# Mutating a minibinder against a Deinococcus EfeO-type cupredoxin-like protein

An exposed β-strand poses a mixed chemical problem: its backbone offers polar hydrogen-bonding groups, while the side chains around it can range from oily to charged. The target here, an EfeO-type cupredoxin-like domain-containing protein from Deinococcus, presented such a site to an 88-residue minibinder. None of these binders was made or assayed; structures and binding effects alike are predictions.

Target sequence, possibly one domain of the protein: MKAGLGAGLLGMGLLAGMVGAQANSTSAQSGAAQVQTVQVKLKEWTLGMQTVNIKGTAARFEVENDGQYPHAFKLEGKLGNQNFEIATPVLRAGEKSVLLVKLPAGTYEADCPVGDHEERGMKNTVVFGKK

Starting binder: MKEVFESEPEEIENSSGKRYRLTARAYADPDDPEPMADFFFIAESEDGKEIFFVYFPDRIPVSGGELSEEDREEVVRKAREKALEFIQ

Co-folded model of the target and the binder:
């Protein structure tokens, strides 16, 4: 949920008679309220991650291919003894994707799975739930 | 950790009518004296451009190395409920 427009109400022209106060509901926290948004700007030859440290256990990676080659963003690691991996589709130049993850605290690996791009430098270690 | 359940994929929709494919999976440690399963879901939009992978901290008891049918239904229901919160 996003409200992209800032709204400053600075009017002194409000008239008069404001006795009819309205009580608005003030607290609505969505299930996404604790999700850290991380920009990922894929470009030769880096993942272009805004940060590799996630303070909590949930991150919304907003991925954009700012390069000329096809790229993707893959996250992998272990949940207990089980390997997992999850990735965006392969993105052409200018394409965007969102990968939202909620993971246990721990260390994970991110890379581009296209061709030899990881070997060229498109990889990072990512930490969730830094204590 | 050993897989003790994987759901059939199902279609869910967000408030705008956008469709997602949801799958839930559960894992348990067979060496625990009282095994408990962890679970997660994957939800993916039809165009593949929005992908959710959510691990649940809540655990479910495992008996005999498998989830009961009732617990399988509970995993799916919880996954659907949480997925709907995330995909809004």
């Amino acid at each position: 949920m996003k409200a992209g427009l800032g709204a400053g109400l600075l009017g002194m022209g409000l008239l008069a008679g404001m006795v009819g106060a309205q009580a608005n509901s003030t607290s609505a926290q969505s299930g996404a309220a604790q999700v850290q948004t991380v920009q990922v700007k894929l470009k030769e030859w880096t993942l272009g991650m805004q940060t590799v440290n996630i303070k909590g256990t949930a991150a919304r990676f907003e991925v954009e291919n700012d390069g000329q080659y096809p790229h993707a963003f893959k996250l992998e690691g272990k949940l207990g003894n089980q390997n997992f991996e999850i990735a965006t589709p392969v993105l052409r130049a200018g394409e965007k994707s969102v990968l939202l993850v909620k993971l246990p605290a721990g260390t994970y690996e991110a890379d581009c799975p296209v061709g030899d791009h990881e070997e060229r430098g498109m990889k990072n270690t990512v930490v969730f739930g830094k204590k | 950790m050993k897989e003790v359940f994987e759901s059939e994929p199902e279609e869910i929709e967000n408030s705008s009518g956008k469709r997602y494919r949801l799958t839930a999976r559960a894992y348990a440690d067979p060496d625990d004296p009282e095994p408990m399963a962890d679970f997660f879901f994957i939800a993916e939009s039809e165009d593949g451009k929005e992908i959710f992978f959510v691990y649940f901290p809540d655990r479910i008891p495992v008996s005999g190395g498998e989830l009961s049918e009732e617990d399988r239904e509970e995993v799916v229901r919880k996954a659907r409920e949480k997925a709907l919160e995330f995909i809004q």

In the starting model, the binder's fifth strand and the loop before it ran alongside a target strand. Binder residues Lys49, Ile51, Phe53 and Tyr55 made backbone hydrogen bonds along the target's Val98, Leu100 and Lys102. A script chose each round's mutations and applied them to the current lead, meaning the best design so far.

## Round 1: methionine in place of Phe40, alanine in place of Ile51 and Val54

In terms of predicted binding, this trio was a large step backward from the starting design. Binder Ile51 had rested against the target's Ile86, Thr88 and Leu99, and binder Val54 against target Lys102, while Phe40, on the binder's fourth strand, had no consistent contact. The variant could not be placed reliably on the target. Shortening the fifth-strand side chains plausibly removed needed hydrophobic bulk, but no mutation was tested alone.

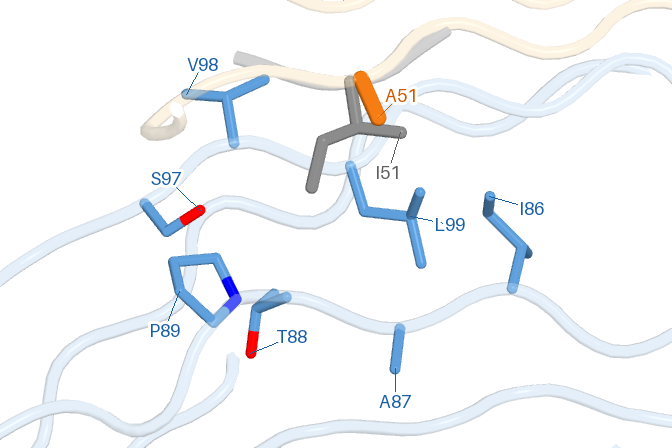
Alanine in place of Ile51, overlaid on the earlier pose near target Ile86, Thr88 and Leu99, with the old side chain gray, the new one orange and target residues blue. In every panel, a dashed line is a polar contact in that particular model; the text counts only contacts that most of the models share.

## Round 2: isoleucine in place of Val4, threonine in place of Ile51, alanine in place of Phe56

This variant was predicted to bind far less strongly, so the starting design remained the current lead. Again no trustworthy pose emerged. Of the binder residues replaced, only Ile51 had steadily touched the target, making it the likeliest cause. Threonine keeps isoleucine's branching, but it is smaller and would bring a hydroxyl into a largely nonpolar patch.

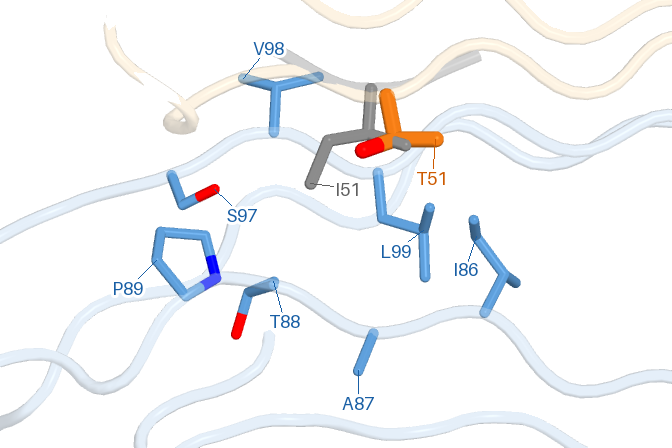
Threonine in place of Ile51, overlaid on the earlier pose near target Ile86, Thr88 and Leu99.

## Round 3: phenylalanine in place of Tyr27

The computed read on this mutation was a gain in affinity, and the variant became the current lead. On the binder's third strand, Tyr27 had leaned on target Gln82. Phenylalanine, the same ring without the hydroxyl, kept no steady contact, and the binder shifted. The contacts did not explain the gain.

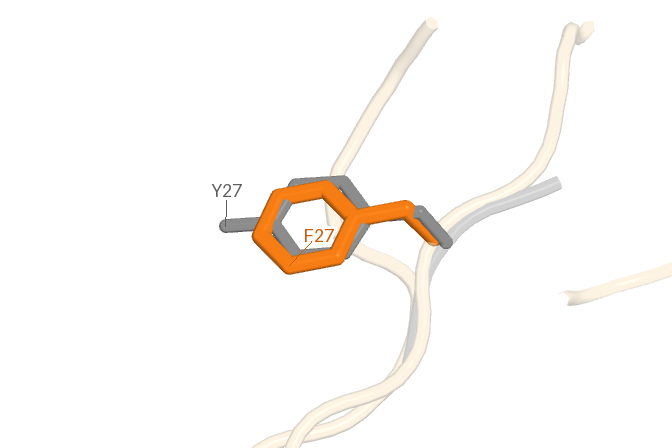
Phenylalanine in place of Tyr27, with the old binder overlaid on the new pose and no target residue near enough to draw.

## Round 4: histidine in place of Phe53

For modelled binding, histidine here was a large step backward from the current lead. Phe53, on the binder's fifth strand, had nestled among the target's Leu79, Phe84, Ile86 and Leu103. Histidine kept the backbone hydrogen bonds but, of that cluster, touched only Phe84, and binder Ile51 slipped away from target Thr88. The smaller, more polar ring probably suited this oily pocket poorly, and strand pairing apparently could not compensate.

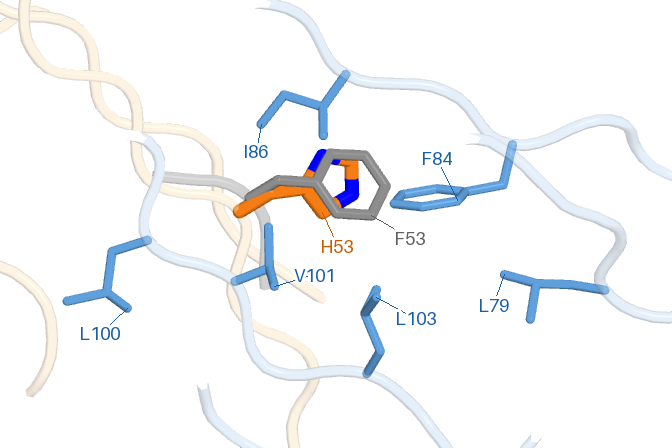
Histidine in place of Phe53, with target Leu79, Phe84, Ile86 and Leu103.

## Round 5: glycine in place of Met1, valine in place of Glu44, asparagine in place of Gln88

This variant was expected to bind more strongly, and all three mutations were carried forward. Binder Met1 had been lying against target Gln82; glycine instead used its backbone to hydrogen-bond with Gln82 and with the backbone of target Met18. On the fourth strand, valine reached target Leu5, a nonpolar contact that glutamate had not made. Binder position 88 stayed out of steady contact, while binder Phe86 picked up target Ala32 as the pose shifted. The new hydrogen bonds or the new packing could have helped, but their contributions were not separated.

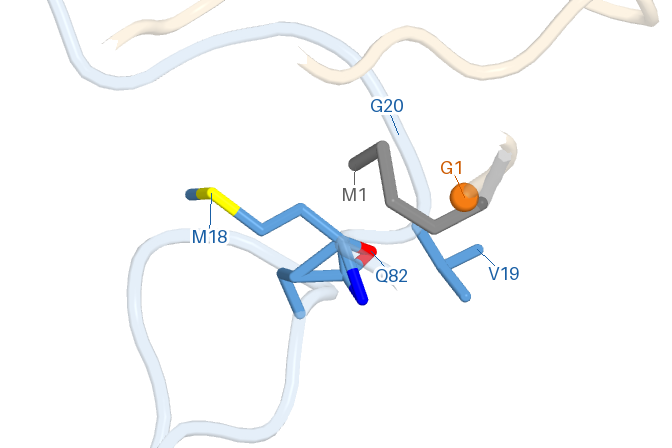
Glycine in place of Met1 near target Met18 and Gln82, with the old binder overlaid on the new pose.

## Round 6: leucine in place of Phe27, phenylalanine in place of Val44, isoleucine in place of Val54

The prediction for this set was a loss in affinity, and it was dropped. Binder Phe27, which by now lay against target Met18, gave way to a leucine touching target Gln82. The bulkier residue 44 lost target Leu5, while isoleucine at 54 kept target Lys102 and added Val101. Binder Ile51 and Phe86 also lost target Thr88 and Ala32, respectively. These scattered losses may have outweighed the added packing.

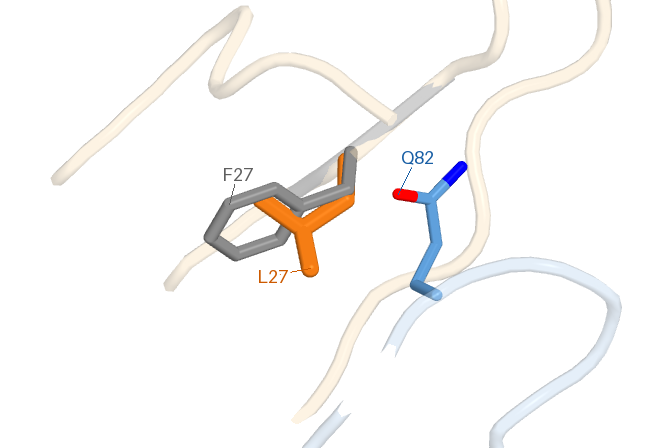
Leucine in place of Phe27 near target Gln82, with the old binder overlaid on the new pose.

## Round 7: arginine in place of Ser16

In predicted binding, arginine was neither a gain nor a loss, and the current lead stood. Neither residue at this binder loop position held a contact with the target, so the added charge presumably had no partner.

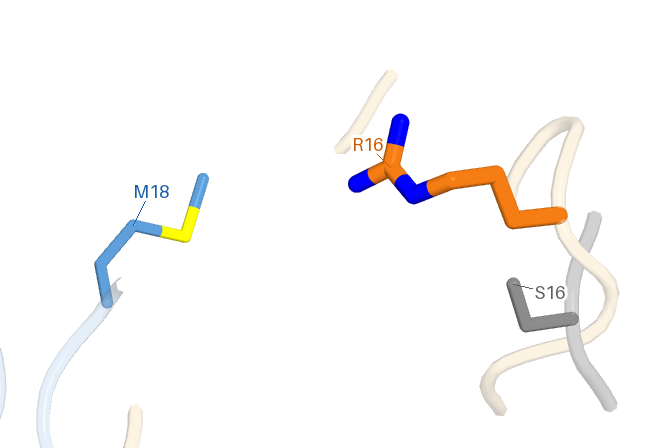
Arginine in place of Ser16, with target Met18.

## Round 8: tyrosine in place of Phe86

The tyrosine variant was modelled as binding about as strongly and was not kept. From the binder's helix, Phe86 had touched the target's Gly31, Ala32 and Leu100. Tyrosine retained only Leu100, suggesting that the contacts with the target loop contributed little.

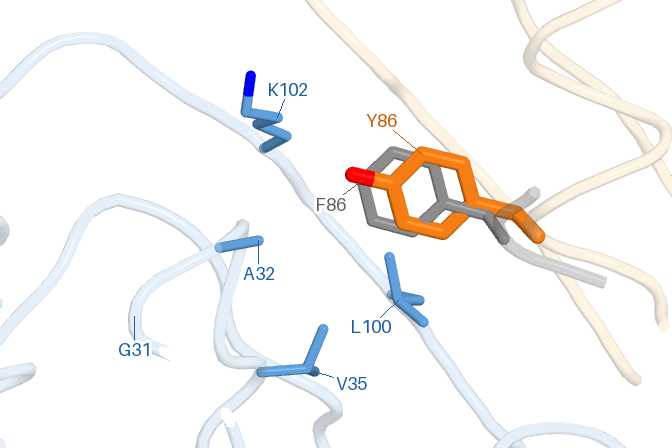
Tyrosine in place of Phe86, with target Gly31, Ala32 and Leu100.

## Round 9: lysine in place of Arg25

The computed verdict on lysine was no real difference in affinity, leaving the current lead unchanged. Arg25, on the binder's third strand, had only grazed target Met12 and Leu14, so there was probably little to lose. Lysine kept the charge without a steady contact. A new hydrogen bond from binder Asp29 to target Asn81 brought no net benefit.

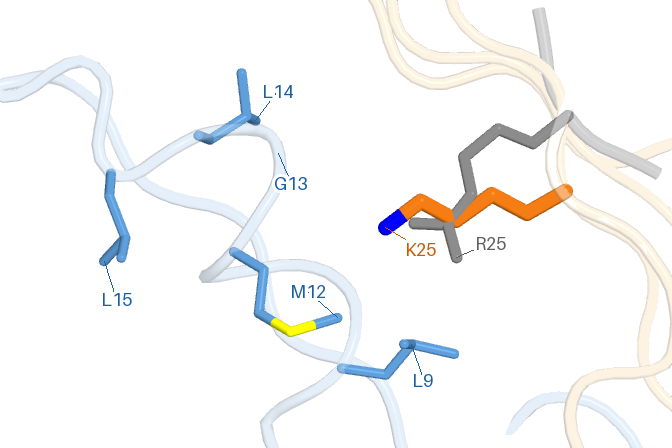
Lysine in place of Arg25, with target Met12 and Leu14.

## Round 10: tyrosine in place of Phe53

For expected binding, tyrosine was level with the current lead, which kept phenylalanine. The new ring preserved the backbone hydrogen bonds and the contacts with target Leu79, Phe84, Ile86 and Leu103, while binder Gly1 gained a backbone hydrogen bond with target Asn81. Set beside histidine, this suggested that the pocket could tolerate a polar group as long as a six-membered aromatic ring filled it.

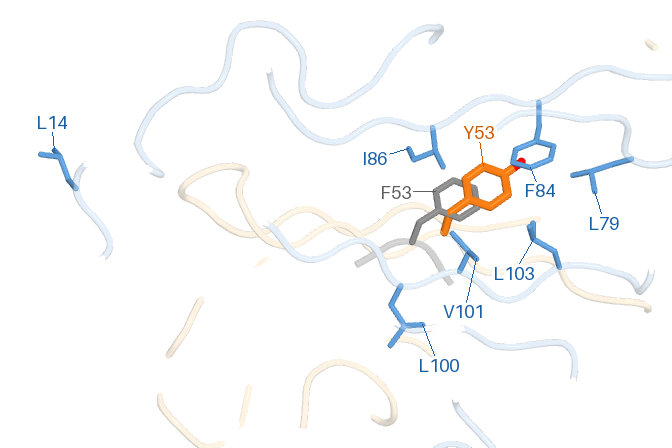
Tyrosine in place of Phe53, with target Leu79, Phe84, Ile86 and Leu103.

## Round 11: threonine in place of Lys49

The threonine variant was predicted to bind about as strongly and was set aside. This binder loop position lost its contact with target Leu91, and binder Ile51 lost target Thr88. Hydrogen bonds to target Ser97 and Val98 survived, probably because they came from the backbone and did not require lysine.

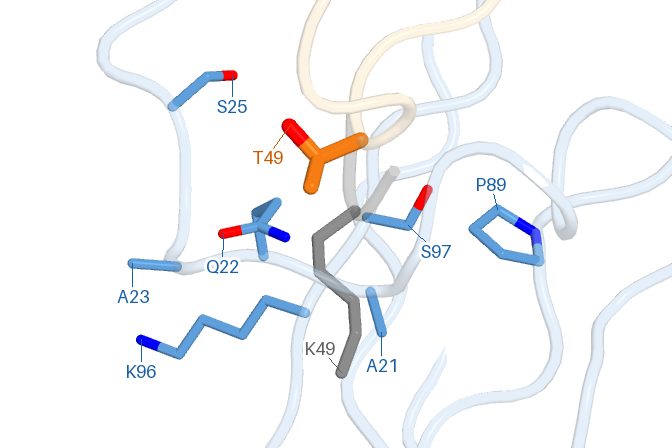
Threonine in place of Lys49, with target Pro89, Lys96 and Ser97.

## Round 12: phenylalanine in place of Arg25

The modelled read on phenylalanine was essentially unchanged affinity, so arginine stayed. The ring traded glancing contacts with target Met12 and Leu14 for packing against Leu15, and binder Gly1 and Asp29 both engaged target Asn81. An aromatic ring suits a leucine neighbour, but here the pairing offered no evident advantage.

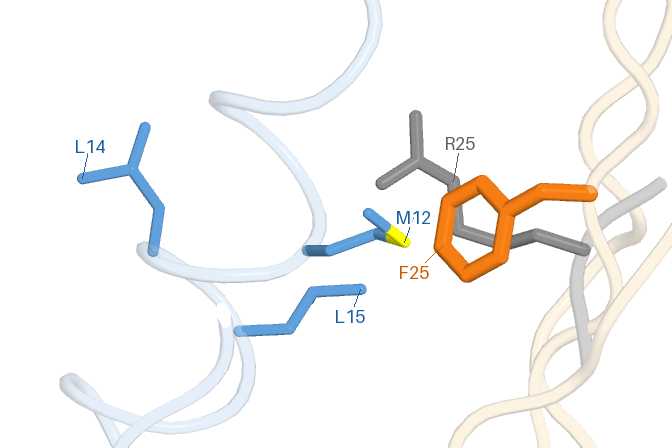
Phenylalanine in place of Arg25, with target Met12, Leu14 and Leu15.

## Round 13: leucine in place of Phe27, proline in place of Glu85, tyrosine in place of Phe86

In terms of computed binding, this combination was a step backward and was discarded. The binder adopted a different pose, with residue 27 moving from target Met18 to Leu79. Proline pressed against target Gly31 and Ala32, which glutamate had only brushed. Tyrosine kept target Ala32 and Leu100, lost Gly31 and hydrogen-bonded to the Ala33 backbone. Because that tyrosine had been neutral alone, suspicion fell on proline, which can disrupt a helix, or on leucine, shared with round 6.

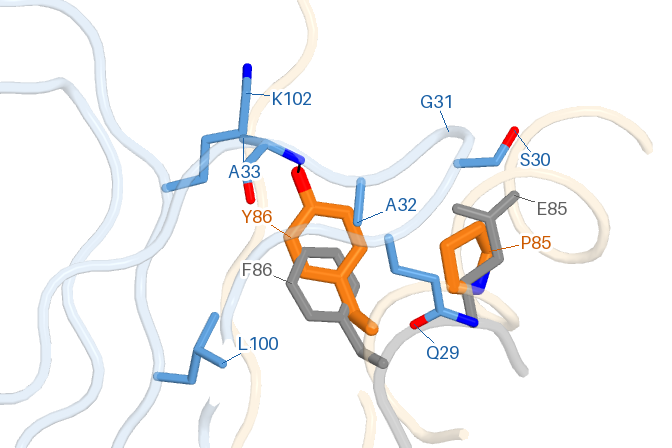
Tyrosine in place of Phe86 and proline in place of Glu85, with target Gly31, Ala32, Ala33 and Leu100.

## Round 14: aspartate in place of Thr23, isoleucine in place of Asp38, tyrosine in place of Phe53

This variant was expected to bind about as strongly as the current lead and did not replace it. Binder position 23, on the third strand, remained without a steady partner, and tyrosine again preserved the pocket contacts. On the fourth strand, isoleucine met target Leu79, whereas aspartate had skimmed target Ala21. Binder Asp29 gained a hydrogen bond to target Asn81, and binder Tyr55 reached target Leu103, yet the additions yielded no net gain.

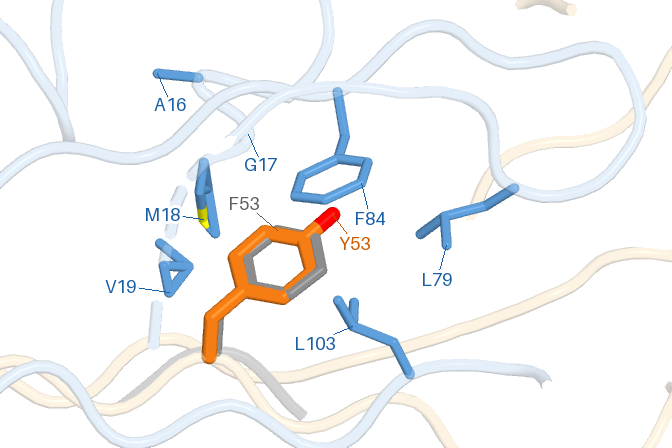
Tyrosine in place of Phe53, with target Met18, Leu79, Phe84 and Leu103.

## Round 15: alanine in place of Lys49

The prediction for alanine was no real change in affinity, and it was not adopted. Like threonine, it gave up target Leu91 but kept the backbone hydrogen bonds to target Ser97 and Val98. This strengthened the inference that the lysine side chain was dispensable.

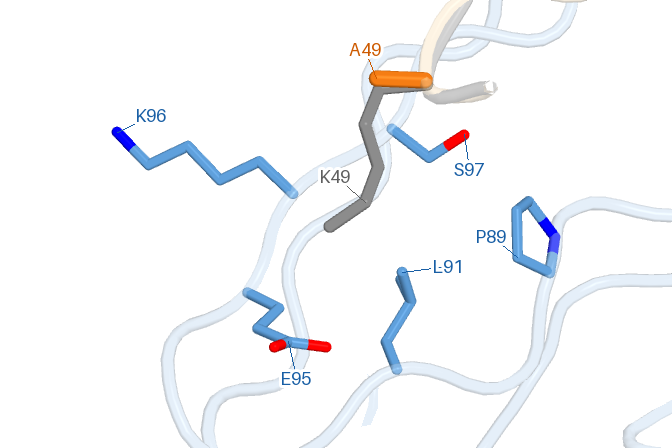
Alanine in place of Lys49, with target Leu91, Glu95 and Ser97.

## Round 16: threonine in place of Pro57

In modelled binding, threonine neither gained nor lost ground, so proline remained. In the loop after the binder's fifth strand, Pro57 had touched target Ser25. Threonine found no lasting partner, and binder Phe86 lost target Ala32, again hinting that these target loop contacts mattered little.

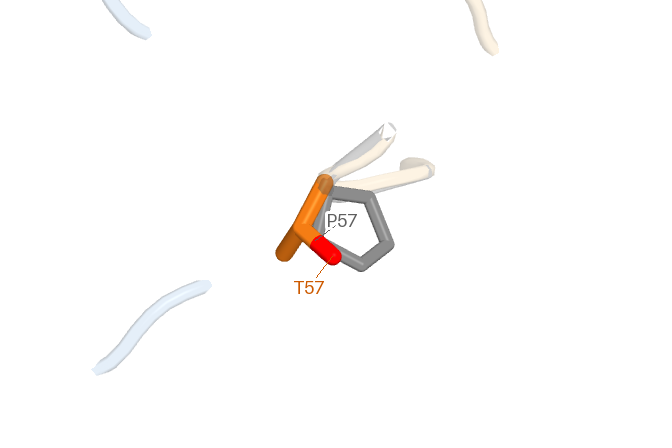
Threonine in place of Pro57, with the old binder overlaid on the new pose and no target residue near enough to draw.

## Round 17: tyrosine in place of Phe27

This reversal of round 3 was predicted to bind about as strongly, and the current lead was retained. In a different pose, the ring left target Met18 for Gln82. Phenylalanine's earlier advantage may therefore have depended on the rest of the sequence, which had since changed.

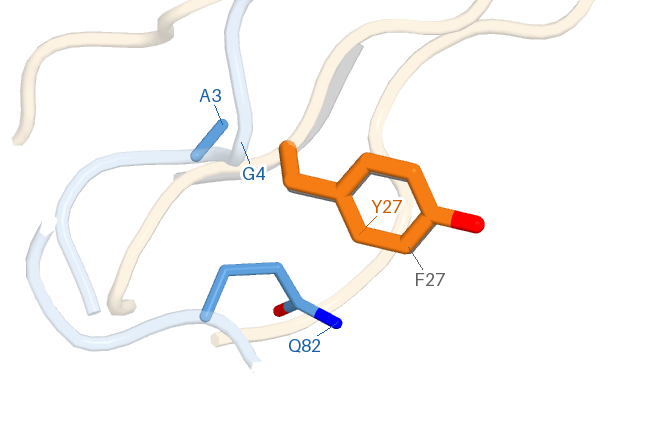
Tyrosine in place of Phe27 near target Ala3, Gly4 and Gln82, with the old binder overlaid on the new pose.

## Round 18: alanine in place of Gly1, valine in place of Arg25, tyrosine in place of Glu50

The computed read on this set was no real difference in affinity, and it was not carried forward. Alanine lay against target Gln82 but lacked glycine's hydrogen bonds, and valine lost arginine's faint contacts. On the binder's fifth strand, tyrosine settled against target Gln22 and Val98, where glutamate had scarcely reached Val98. The binder sat differently overall, so gains and losses may have cancelled, or each may have been small.

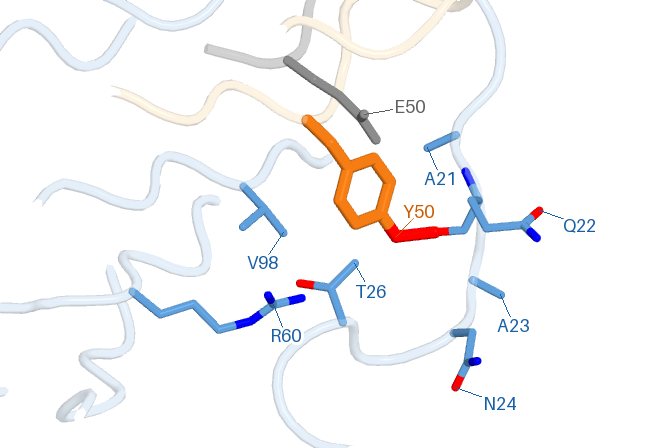
Tyrosine in place of Glu50, with target Gln22 and Val98.

## The resulting design

The best design was the one from round 5, predicted to bind far better than the start and modelled with a confident interface. It carried glycine in place of Met1, phenylalanine in place of Tyr27, valine in place of Glu44 and asparagine in place of Gln88.

Final binder: GKEVFESEPEEIENSSGKRYRLTARAFADPDDPEPMADFFFIAVSEDGKEIFFVYFPDRIPVSGGELSEEDREEVVRKAREKALEFIN

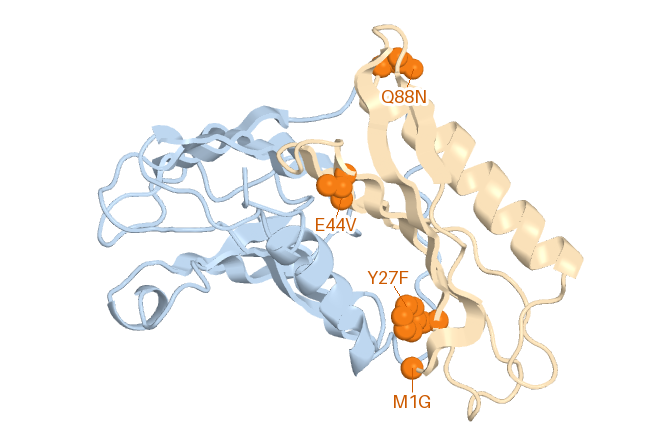
The whole final complex, with the target pale blue, the binder pale orange and side chains that differ from the start as orange spheres.

## What this target wants from a binder

The predictions favored a binder strand paired with the target from Val98 to Lys102 and backed by hydrophobic side chains. Binder position 53 needed a ring such as phenylalanine or tyrosine against target Leu79, Phe84, Ile86 and Leu103. Position 51 appeared to need a bulky aliphatic residue such as isoleucine, although it was only changed in combination. Binder Phe52, Val54, Tyr55 and an aromatic residue at 86 completed this core, with 52 and 55 never varied.

Around the core, the models favored binder Gly1, Val44 and Asn88 as a group, and Phe27 in the starting background only. Binder positions 16, 25, 49 and 57 tolerated the substitutions tried, and extra peripheral contacts seldom improved predicted binding. The predictions argued against histidine at 53, less directly against small or polar residues at 51, and tentatively against combinations placing leucine at 27, phenylalanine at 44 or proline in the helix at 85.